# Mutating a minibinder against hydroxymyristoyl-ACP dehydratase

Target, hydroxymyristoyl-ACP dehydratase from Acetobacteraceae: MSDGPWTARFRVPADHPCLPGHFPGRPVVPGVVLLDHVMQAAQAAGLAGAGPGATARLPAAKFLRPVGPEEEVELTLRRTATGRLAFAGSVAGTPAFQGELA

Starting binder: MLPLIKESELTEEERELLEKGMIITVEEYEGKKKYVSVGIYPKPEDAEKVRKLAKKLAKKLAKKLSKKGYNGVTIILFVRDENGKVTYEVVYSN

Predicted structure:
């Protein structure tokens, strides 16, 4: 079935350039870096319209807990009944972020 | 949450930056503190132009976002090459 789910895993390394300024003394992966990984996973799964480059839309996203460097994120993608692409990321089984791409 | 800033609150140059693939997210941590991260995803042929524009406008855009009560703003440029490899540049962070 082409409605999903599609899964991927990723982690942001401790030396990633996004971390020193976000935040000094308490590194947290910025939300747009997590969303970039969602878009990369969607493109890898062959899902149309998921990448940047045409027109970026504000995703409906919630960030439930911070994601730290070197924490492995398990990402799930699923197509909704209205054709949007739903995503959810977890760390060690705990939900970390979720939302939908248009 | 589109838009966190109304289009009418943006200058012409800021609207151009938005049209070049800007994503804005709000992240709430540690109770009521709210942080904004902005991702800018230009096409490869626009990357250097967008980089210059983003650097020119970053502080002003961050200040507009801060006036809405956010505790910090980070602005990141994501550039994909012809092989799909992504490079990251932090244009602004406070």
């Amino acid at each position: 079935m082409s409605d999903g789910p599609w899964t991927a895993r990723f982690r942001v390394p401790a030396d990633h350039p996004c971390l020193p300024g976000h935040f000094p003394g308490r590194p947290v992966v910025p939300g747009v870096v997590l969303l970039d990984h969602v878009m990369q996973a969607a493109q890898a799964a062959g899902l149309a319209g998921a990448g940047p480059g045409a027109t970026a839309r504000l995703p409906a996203a919630k960030f439930l807990r911070p994601v730290g460097p070197e924490e492995e994120v398990e990402l799930t993608l699923r197509r909704t009944a209205t054709g949007r692409l739903a995503f959810a990321g977890s760390v060690a089984g705990t939900p970390a972020f979720q939302g939908e791409l248009a | 949450m589109l838009p966190l800033i109304k289009e009418s609150e943006l200058t012409e140059e800021e609207r151009e930056l938005l049209e070049k693939g800007m994503i804005i997210t709000v992240e709430e941590y540690e109770g009521k503190k709210k942080y904004v991260s902005v991702g800018i995803y230009p096409k490869p042929e626009d990357a250097e132009k967008v980089r210059k524009l983003a650097k020119k406008l970053a502080k002003k855009l961050a200040k507009k976002l801060s006036k809405k009560g956010y505790n910090g703003v980070t602005i990141i440029l994501f550039v994909r090459d012809e092989n799909g490899k992504v490079t990251y540049e932090v244009v602004y962070s406070n």

All structures and binding outcomes here are predictions drawn from modelled interfaces, not measurements.

## Trial 1: E28R/Y29K/Y88F

What happens when the binder's first strand gains positive charges and Y88 loses its hydroxyl?

Prediction: E28R/Y29K/Y88F lowers predicted affinity. In the starting design, binder Y88 rests against target H16, while binder E28 and Y29 have no steady partners. The mutant cannot be placed reliably on the target, so contacts cannot explain the loss. The starting design remains the incumbent, the best so far.

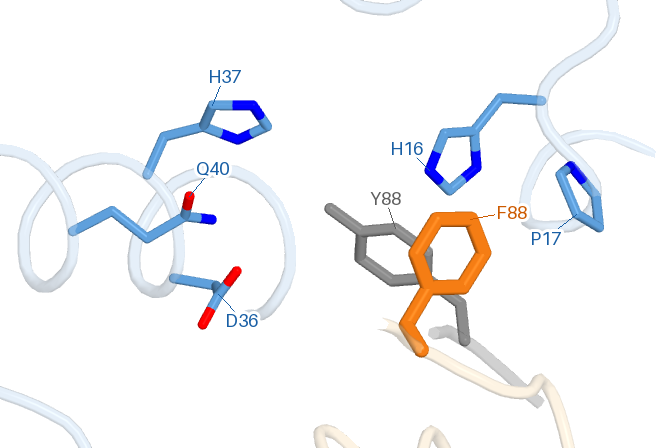
Y88F near target H16, D36 and Q40, with the old side chain gray, the new one orange and target residues blue. In every panel, a dashed line is a polar contact in that particular model; the description keeps to bonds found in a majority of the models.

## Trial 2: G21A/F78K

How does lysine fare in the binder's third strand, together with a loop alanine?

Prediction: With G21A/F78K, the modelled interaction gets stronger. Binder F78 lies against target V32, V33 and D36, whereas K78 forms a salt bridge with D36. A positive charge probably suits this carboxylate better than an aromatic ring does. Binder position 21 has no steady contact before or after, but its share is not isolated. Both mutations are carried forward.

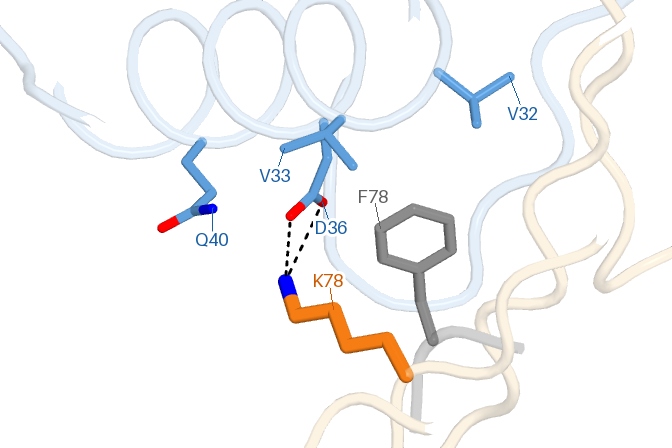
F78K beside target V32, V33, D36 and Q40.

## Trial 3: T25R/E28D

What follows from a long, charged residue and a shorter acid in the first strand?

Prediction: T25R/E28D brings a predicted loss. Binder T25 sits against target G31, V32, L35 and F63, but R25 finds no stable partner. The binder shifts, and its D28 hydrogen-bonds to the target G31 backbone, where E28 only grazed target F63. Arginine may be too large and polar for this hydrophobic patch. The incumbent stays.

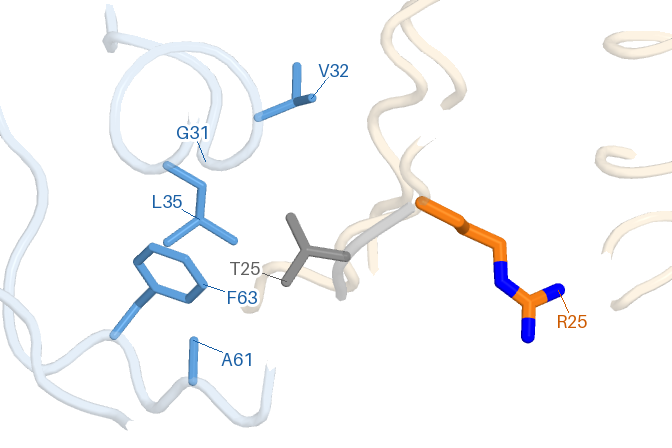
T25R near target G31, V32, L35 and F63.

## Trial 4: M1R/Y41E

What do charges do at the binder's N-terminus and in an interface loop?

Prediction: Predicted binding is weaker with M1R/Y41E. Binder Y41 hydrogen-bonds to the target V32 backbone and leans on target D36 and M39; E41 does neither. Binder R1 also loses methionine's faint contact with target L58. Glutamate offers less packing surface and may be repelled by target D36. Neither mutation is kept.

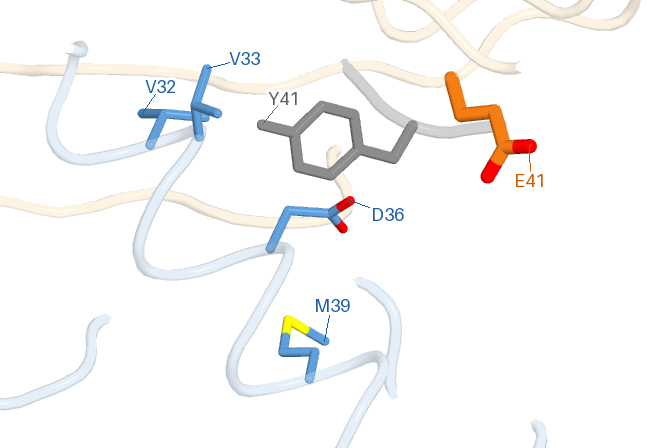
Y41E with target V32, V33, D36 and M39.

## Trial 5: M22A/L61I/T74I

How does the binder respond to a trimmed first-strand residue and isoleucines in its second helix and third strand?

Prediction: Predicted affinity rises with M22A/L61I/T74I. Binder T74 touches target H22, while I74 also reaches target C18 and P30. Binder A22 gives up methionine's marginal contact with target T55 and A56, and binder position 61 stays off the interface. Broader nonpolar packing at 74 is a plausible cause, though not tested alone. This becomes the incumbent.

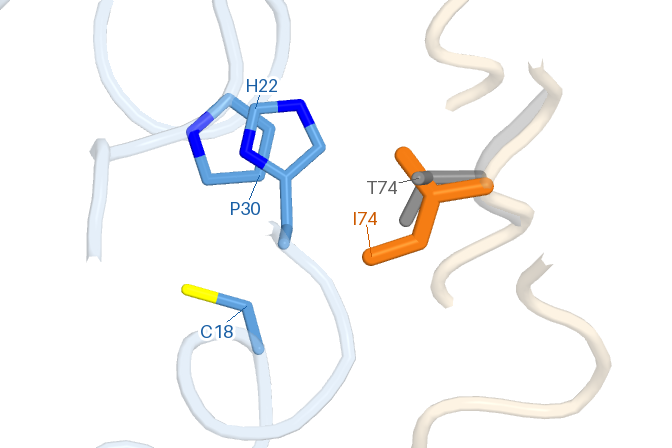
T74I beside target C18, H22 and P30.

## Trial 6: I23S/I74V/I76T

What if three isoleucines in the binder's sheet become smaller?

Prediction: I23S/I74V/I76T causes a large predicted loss. Binder I23 contacts target M39 and P59, but S23 merely brushes target A56. Binder V74 and T76 both leave target P30, the former settling against target H22 and F23, the latter against V32, and the whole binder moves. Reduced hydrophobic bulk probably loosens the fit. The incumbent is retained.

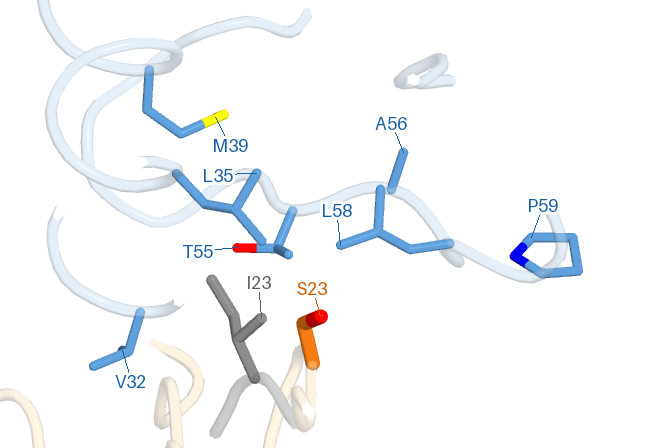
I23S near target M39, A56 and P59.

## Trial 7: S37N

What changes when a second-strand hydroxyl becomes an amide?

Prediction: S37N gives a predicted gain. Binder S37 hydrogen-bonds to the backbone of target V32; N37 keeps that bond and also reaches the target G31 backbone. The longer amide seems to match this stretch of main chain. Elsewhere, the backbones of binder E19 and A21 now bond to target R57, and binder A22 pairs with the target A56 backbone. N37 joins the incumbent.

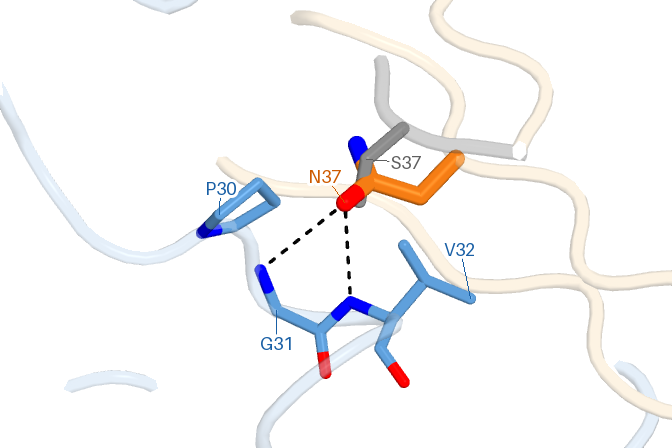
S37N beside target P30, G31 and V32.

## Trial 8: E19K/K33I/N37S

How does serine at 37 fare alongside a first-helix charge reversal and a second-strand isoleucine?

Prediction: E19K/K33I/N37S makes the modelled interaction much weaker. Binder S37 lacks the bond to target G31, and binder K19 loses the backbone bond E19 makes to target R57, perhaps through charge repulsion. Binder I33 adds only a glancing contact with target F23. The incumbent stands.

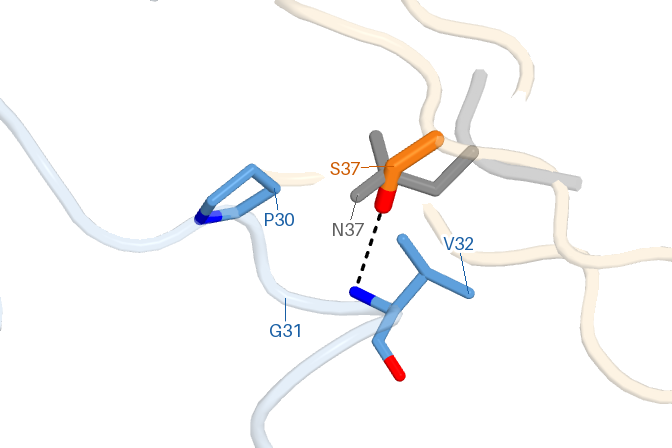
N37S with target P30, G31 and V32.

## Trial 9: Y29V/N37S

What if that serine is paired instead with valine in the first strand?

Prediction: Predicted affinity falls sharply with Y29V/N37S. Binder Y29 hydrogen-bonds to target H22 and lies against H22, F23 and V28, of which valine retains only F23. Binder S37 again loses target G31. Both shorter side chains seem to lack the necessary reach, though their effects cannot be separated. Neither is adopted.

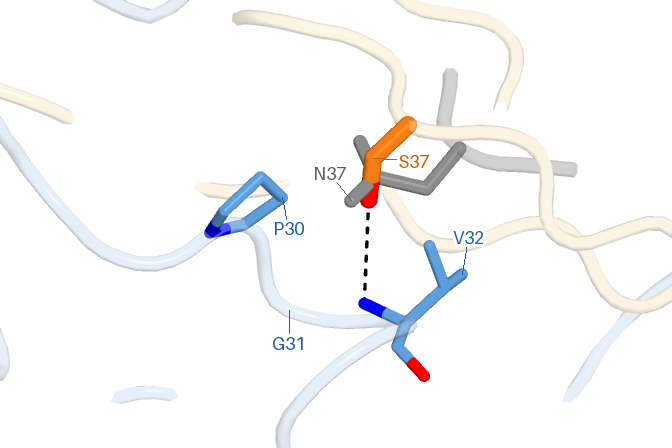
N37S near target P30, G31 and V32.

## Trial 10: A22N/I23F

What comes of enlarging neighbouring residues at the start of the first strand?

Prediction: The predicted effect of A22N/I23F is strongly negative. Binder N22 loses alanine's backbone pairing with target A56. Binder F23 still meets target V32, L35 and M39, exchanging D36 for P59, but the adjacent binder I24 also loses its bond to target A56. The new side chains may disturb the alignment of the backbones. The incumbent is unchanged.

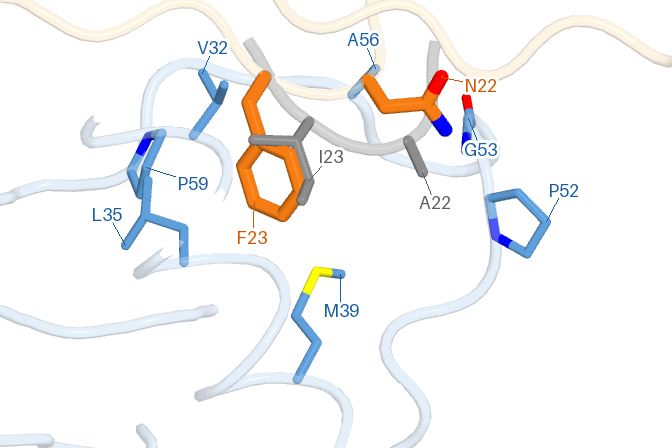
A22N and I23F among target V32, L35, M39, A56 and P59.

## Trial 11: Y29I/I74V

How do isoleucine at binder position 29 and valine at 74 compare with the incumbent?

Prediction: Y29I/I74V leaves predicted binding far weaker. Binder I29 keeps target F23 but loses H22 and V28, as valine did. Binder V74 holds target H22 and loses P30. Together they probably cover the target loop around H22 less well. Both are discarded.

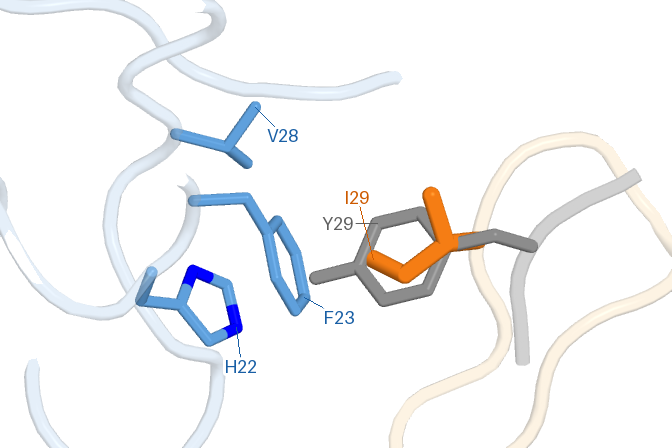
Y29I beside target H22, F23 and V28.

## Trial 12: A22T/V26I/Y35M

What about modestly larger first-strand residues, with methionine in the second strand?

Prediction: A22T/V26I/Y35M leaves predicted affinity essentially unchanged. Binder T22 preserves the backbone bond to target A56 and adds contact with M39. Binder I26 sits more firmly on target L58 than valine, and binder M35 replaces tyrosine against target F23. Binder Y29 trades its bond to target H22 for contacts around target F63, so gains and losses may cancel. The incumbent stays.

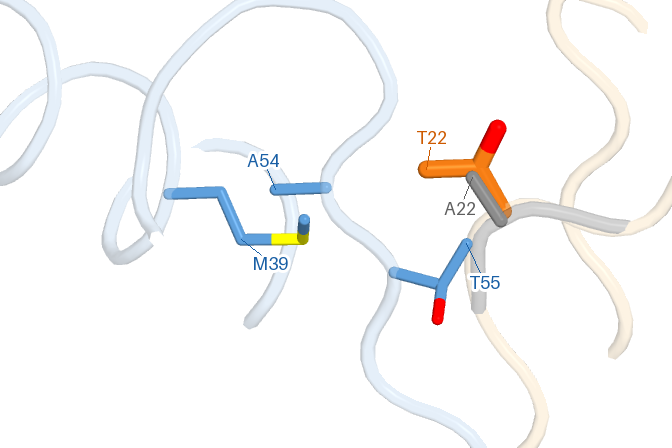
A22T near target M39, A54 and T55.

## Trial 13: I23V/Y41F

What results from removing a carbon at binder position 23 and a hydroxyl at 41?

Prediction: The modelled interaction gets weaker with I23V/Y41F. Binder F41 still touches target D36 but cannot make tyrosine's hydrogen bond to it. Binder V23 loses target L35 and D36 while gaining P59, and the neighbouring backbone bonds to target A56 disappear. Either mutation could be responsible, and neither is kept.

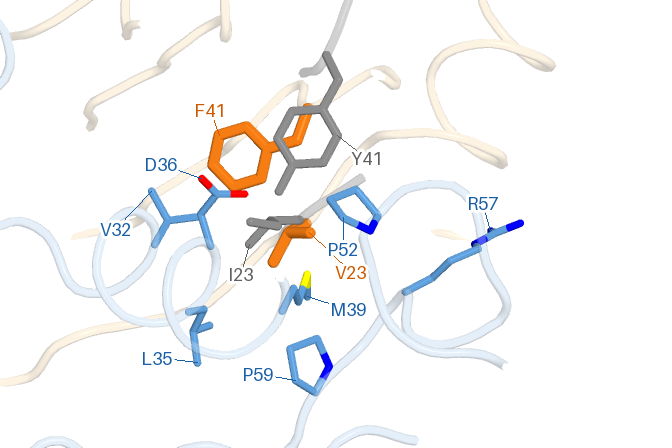
I23V and Y41F with target V32, L35, D36 and M39.

## Trial 14: M1Y/Y92V

What if the binder gains a tyrosine at its N-terminus and gives one up in its fourth strand?

Prediction: M1Y/Y92V produces a large predicted loss. Binder Y92 hydrogen-bonds to the backbones of target C18 and G21 and rests on G21 and H22; valine keeps only the packing against G21. At binder position 1, just a slight contact with target L58 vanishes, making Y92V the likelier cause. The incumbent holds.

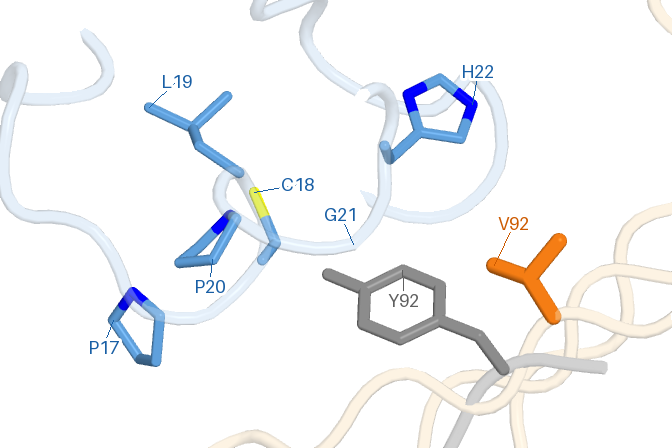
Y92V beside target C18, G21 and H22.

## Trial 15: I24L

Does the branch point of a first-strand side chain matter?

Prediction: I24L has a negative predicted effect. Binder I24 pairs its backbone with target A56 and L58 and nestles against R57 and L58, whereas leucine hardly reaches L58. Isoleucine's beta branching favors an extended backbone, which may support this pairing. I24 is retained.

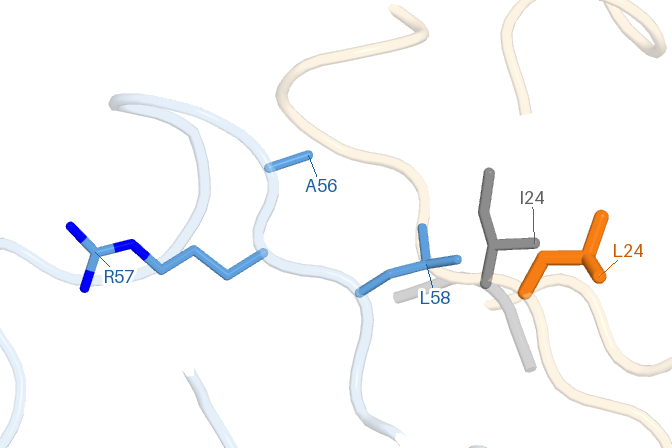
I24L near target A56, R57 and L58.

## Trial 16: A22G

What happens when binder position 22 loses its methyl group?

Prediction: Predicted affinity falls steeply with A22G. The backbone bond to target A56 survives, so local contacts do not explain the result. Farther away, binder V90 loses target P17 and binder Y92 loses target G21. Glycine's flexibility might unsettle the sheet. Alanine stays.

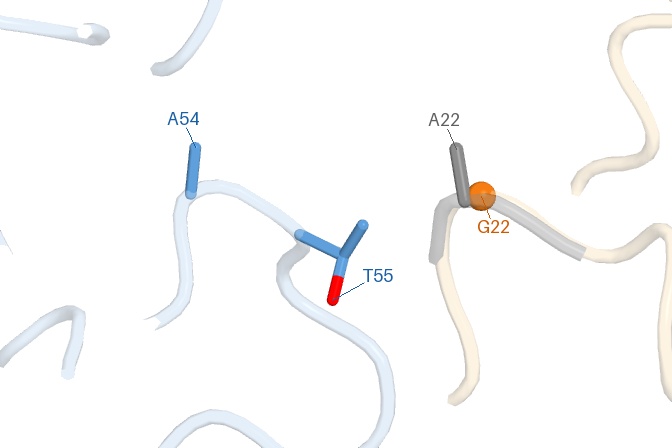
A22G beside target A54 and T55.

## Trial 17: I23V/E27R/N37S

How does a first-strand charge reversal combine with shorter residues at 23 and 37?

Prediction: I23V/E27R/N37S makes predicted binding much weaker. Binder E27 hydrogen-bonds to target H22 and the G31 backbone, while neither R27 nor V23 keeps a steady contact. Binder S37 loses target G31 too, and the binder repositions. Arginine's side chain cannot replace glutamate as a hydrogen-bond acceptor, which probably contributes. The incumbent remains.

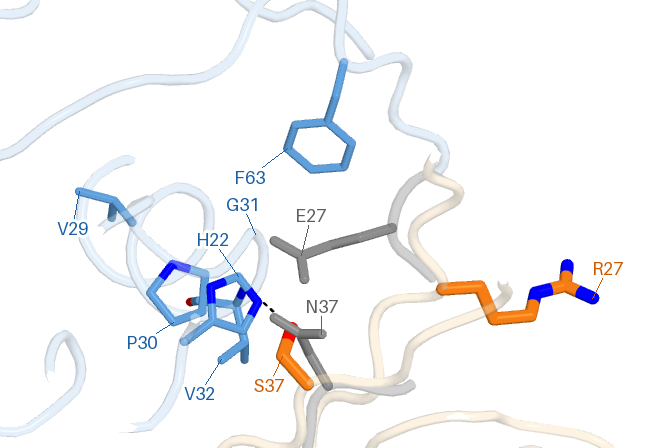
E27R and N37S among target H22, P30, G31 and V32.

## Trial 18: V26D/E27L/V38L

What if the first strand's acid moves from 27 to 26, with leucines at 27 and 38?

Prediction: V26D/E27L/V38L has a strongly negative predicted effect. Binder L27 touches target F63 but forfeits glutamate's bonds to target H22 and G31. Binder D26 loses valine's light contact with target L58 and F63, while binder position 38 grazes target V32 either way. The missing hydrogen bonds are a likely cause. None of these mutations is kept.

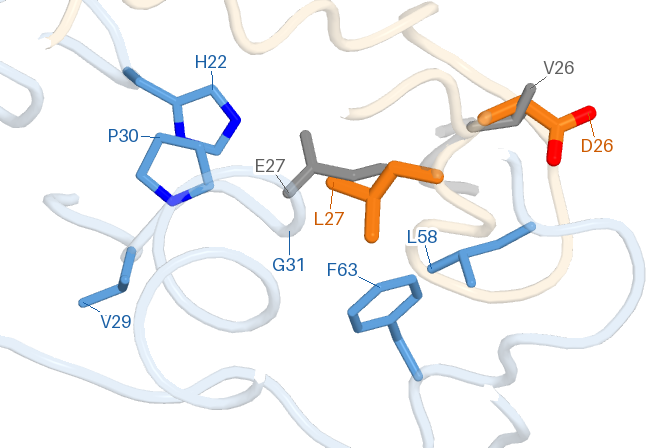
V26D and E27L near target H22, G31, L58 and F63.

## The resulting design

The best design overall comes from trial 7 and carries G21A/M22A/S37N/L61I/T74I/F78K. Its predicted binding is much stronger than the starting design's, and its interface is modelled with confidence.

Final binder: MLPLIKESELTEEERELLEKAAIITVEEYEGKKKYVNVGIYPKPEDAEKVRKLAKKLAKKIAKKLSKKGYNGVIIILKVRDENGKVTYEVVYSN

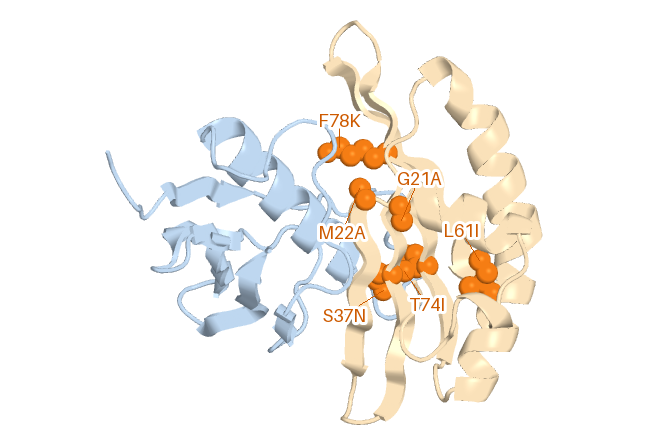
The final complex, with the target pale blue, the binder pale orange and side chains that differ from the start as orange spheres.

## What this target wants from a binder

The predictions favor a first strand that pairs its backbone with target A56 and L58. Isoleucine is preferred to leucine at binder position 24, and alanine to glycine at 22, where threonine appears tolerable.

They also favor well-placed polar groups. The clearest case is binder N37, bonding to the backbone of target G31 and V32. Combined mutations suggest keeping binder K78 and Y41 for target D36, binder E27 and Y29 for target H22, and binder Y92 for the backbone of target C18 and G21. Hydrophobic bulk appears useful at binder I23, facing target V32, L35 and M39, and at binder I74, facing target H22 and P30.

On the same predicted evidence, avoid shrinking these binder isoleucines, shortening N37, replacing the tyrosines at 29, 41 and 92, putting arginine at 25, or removing the acid at 27.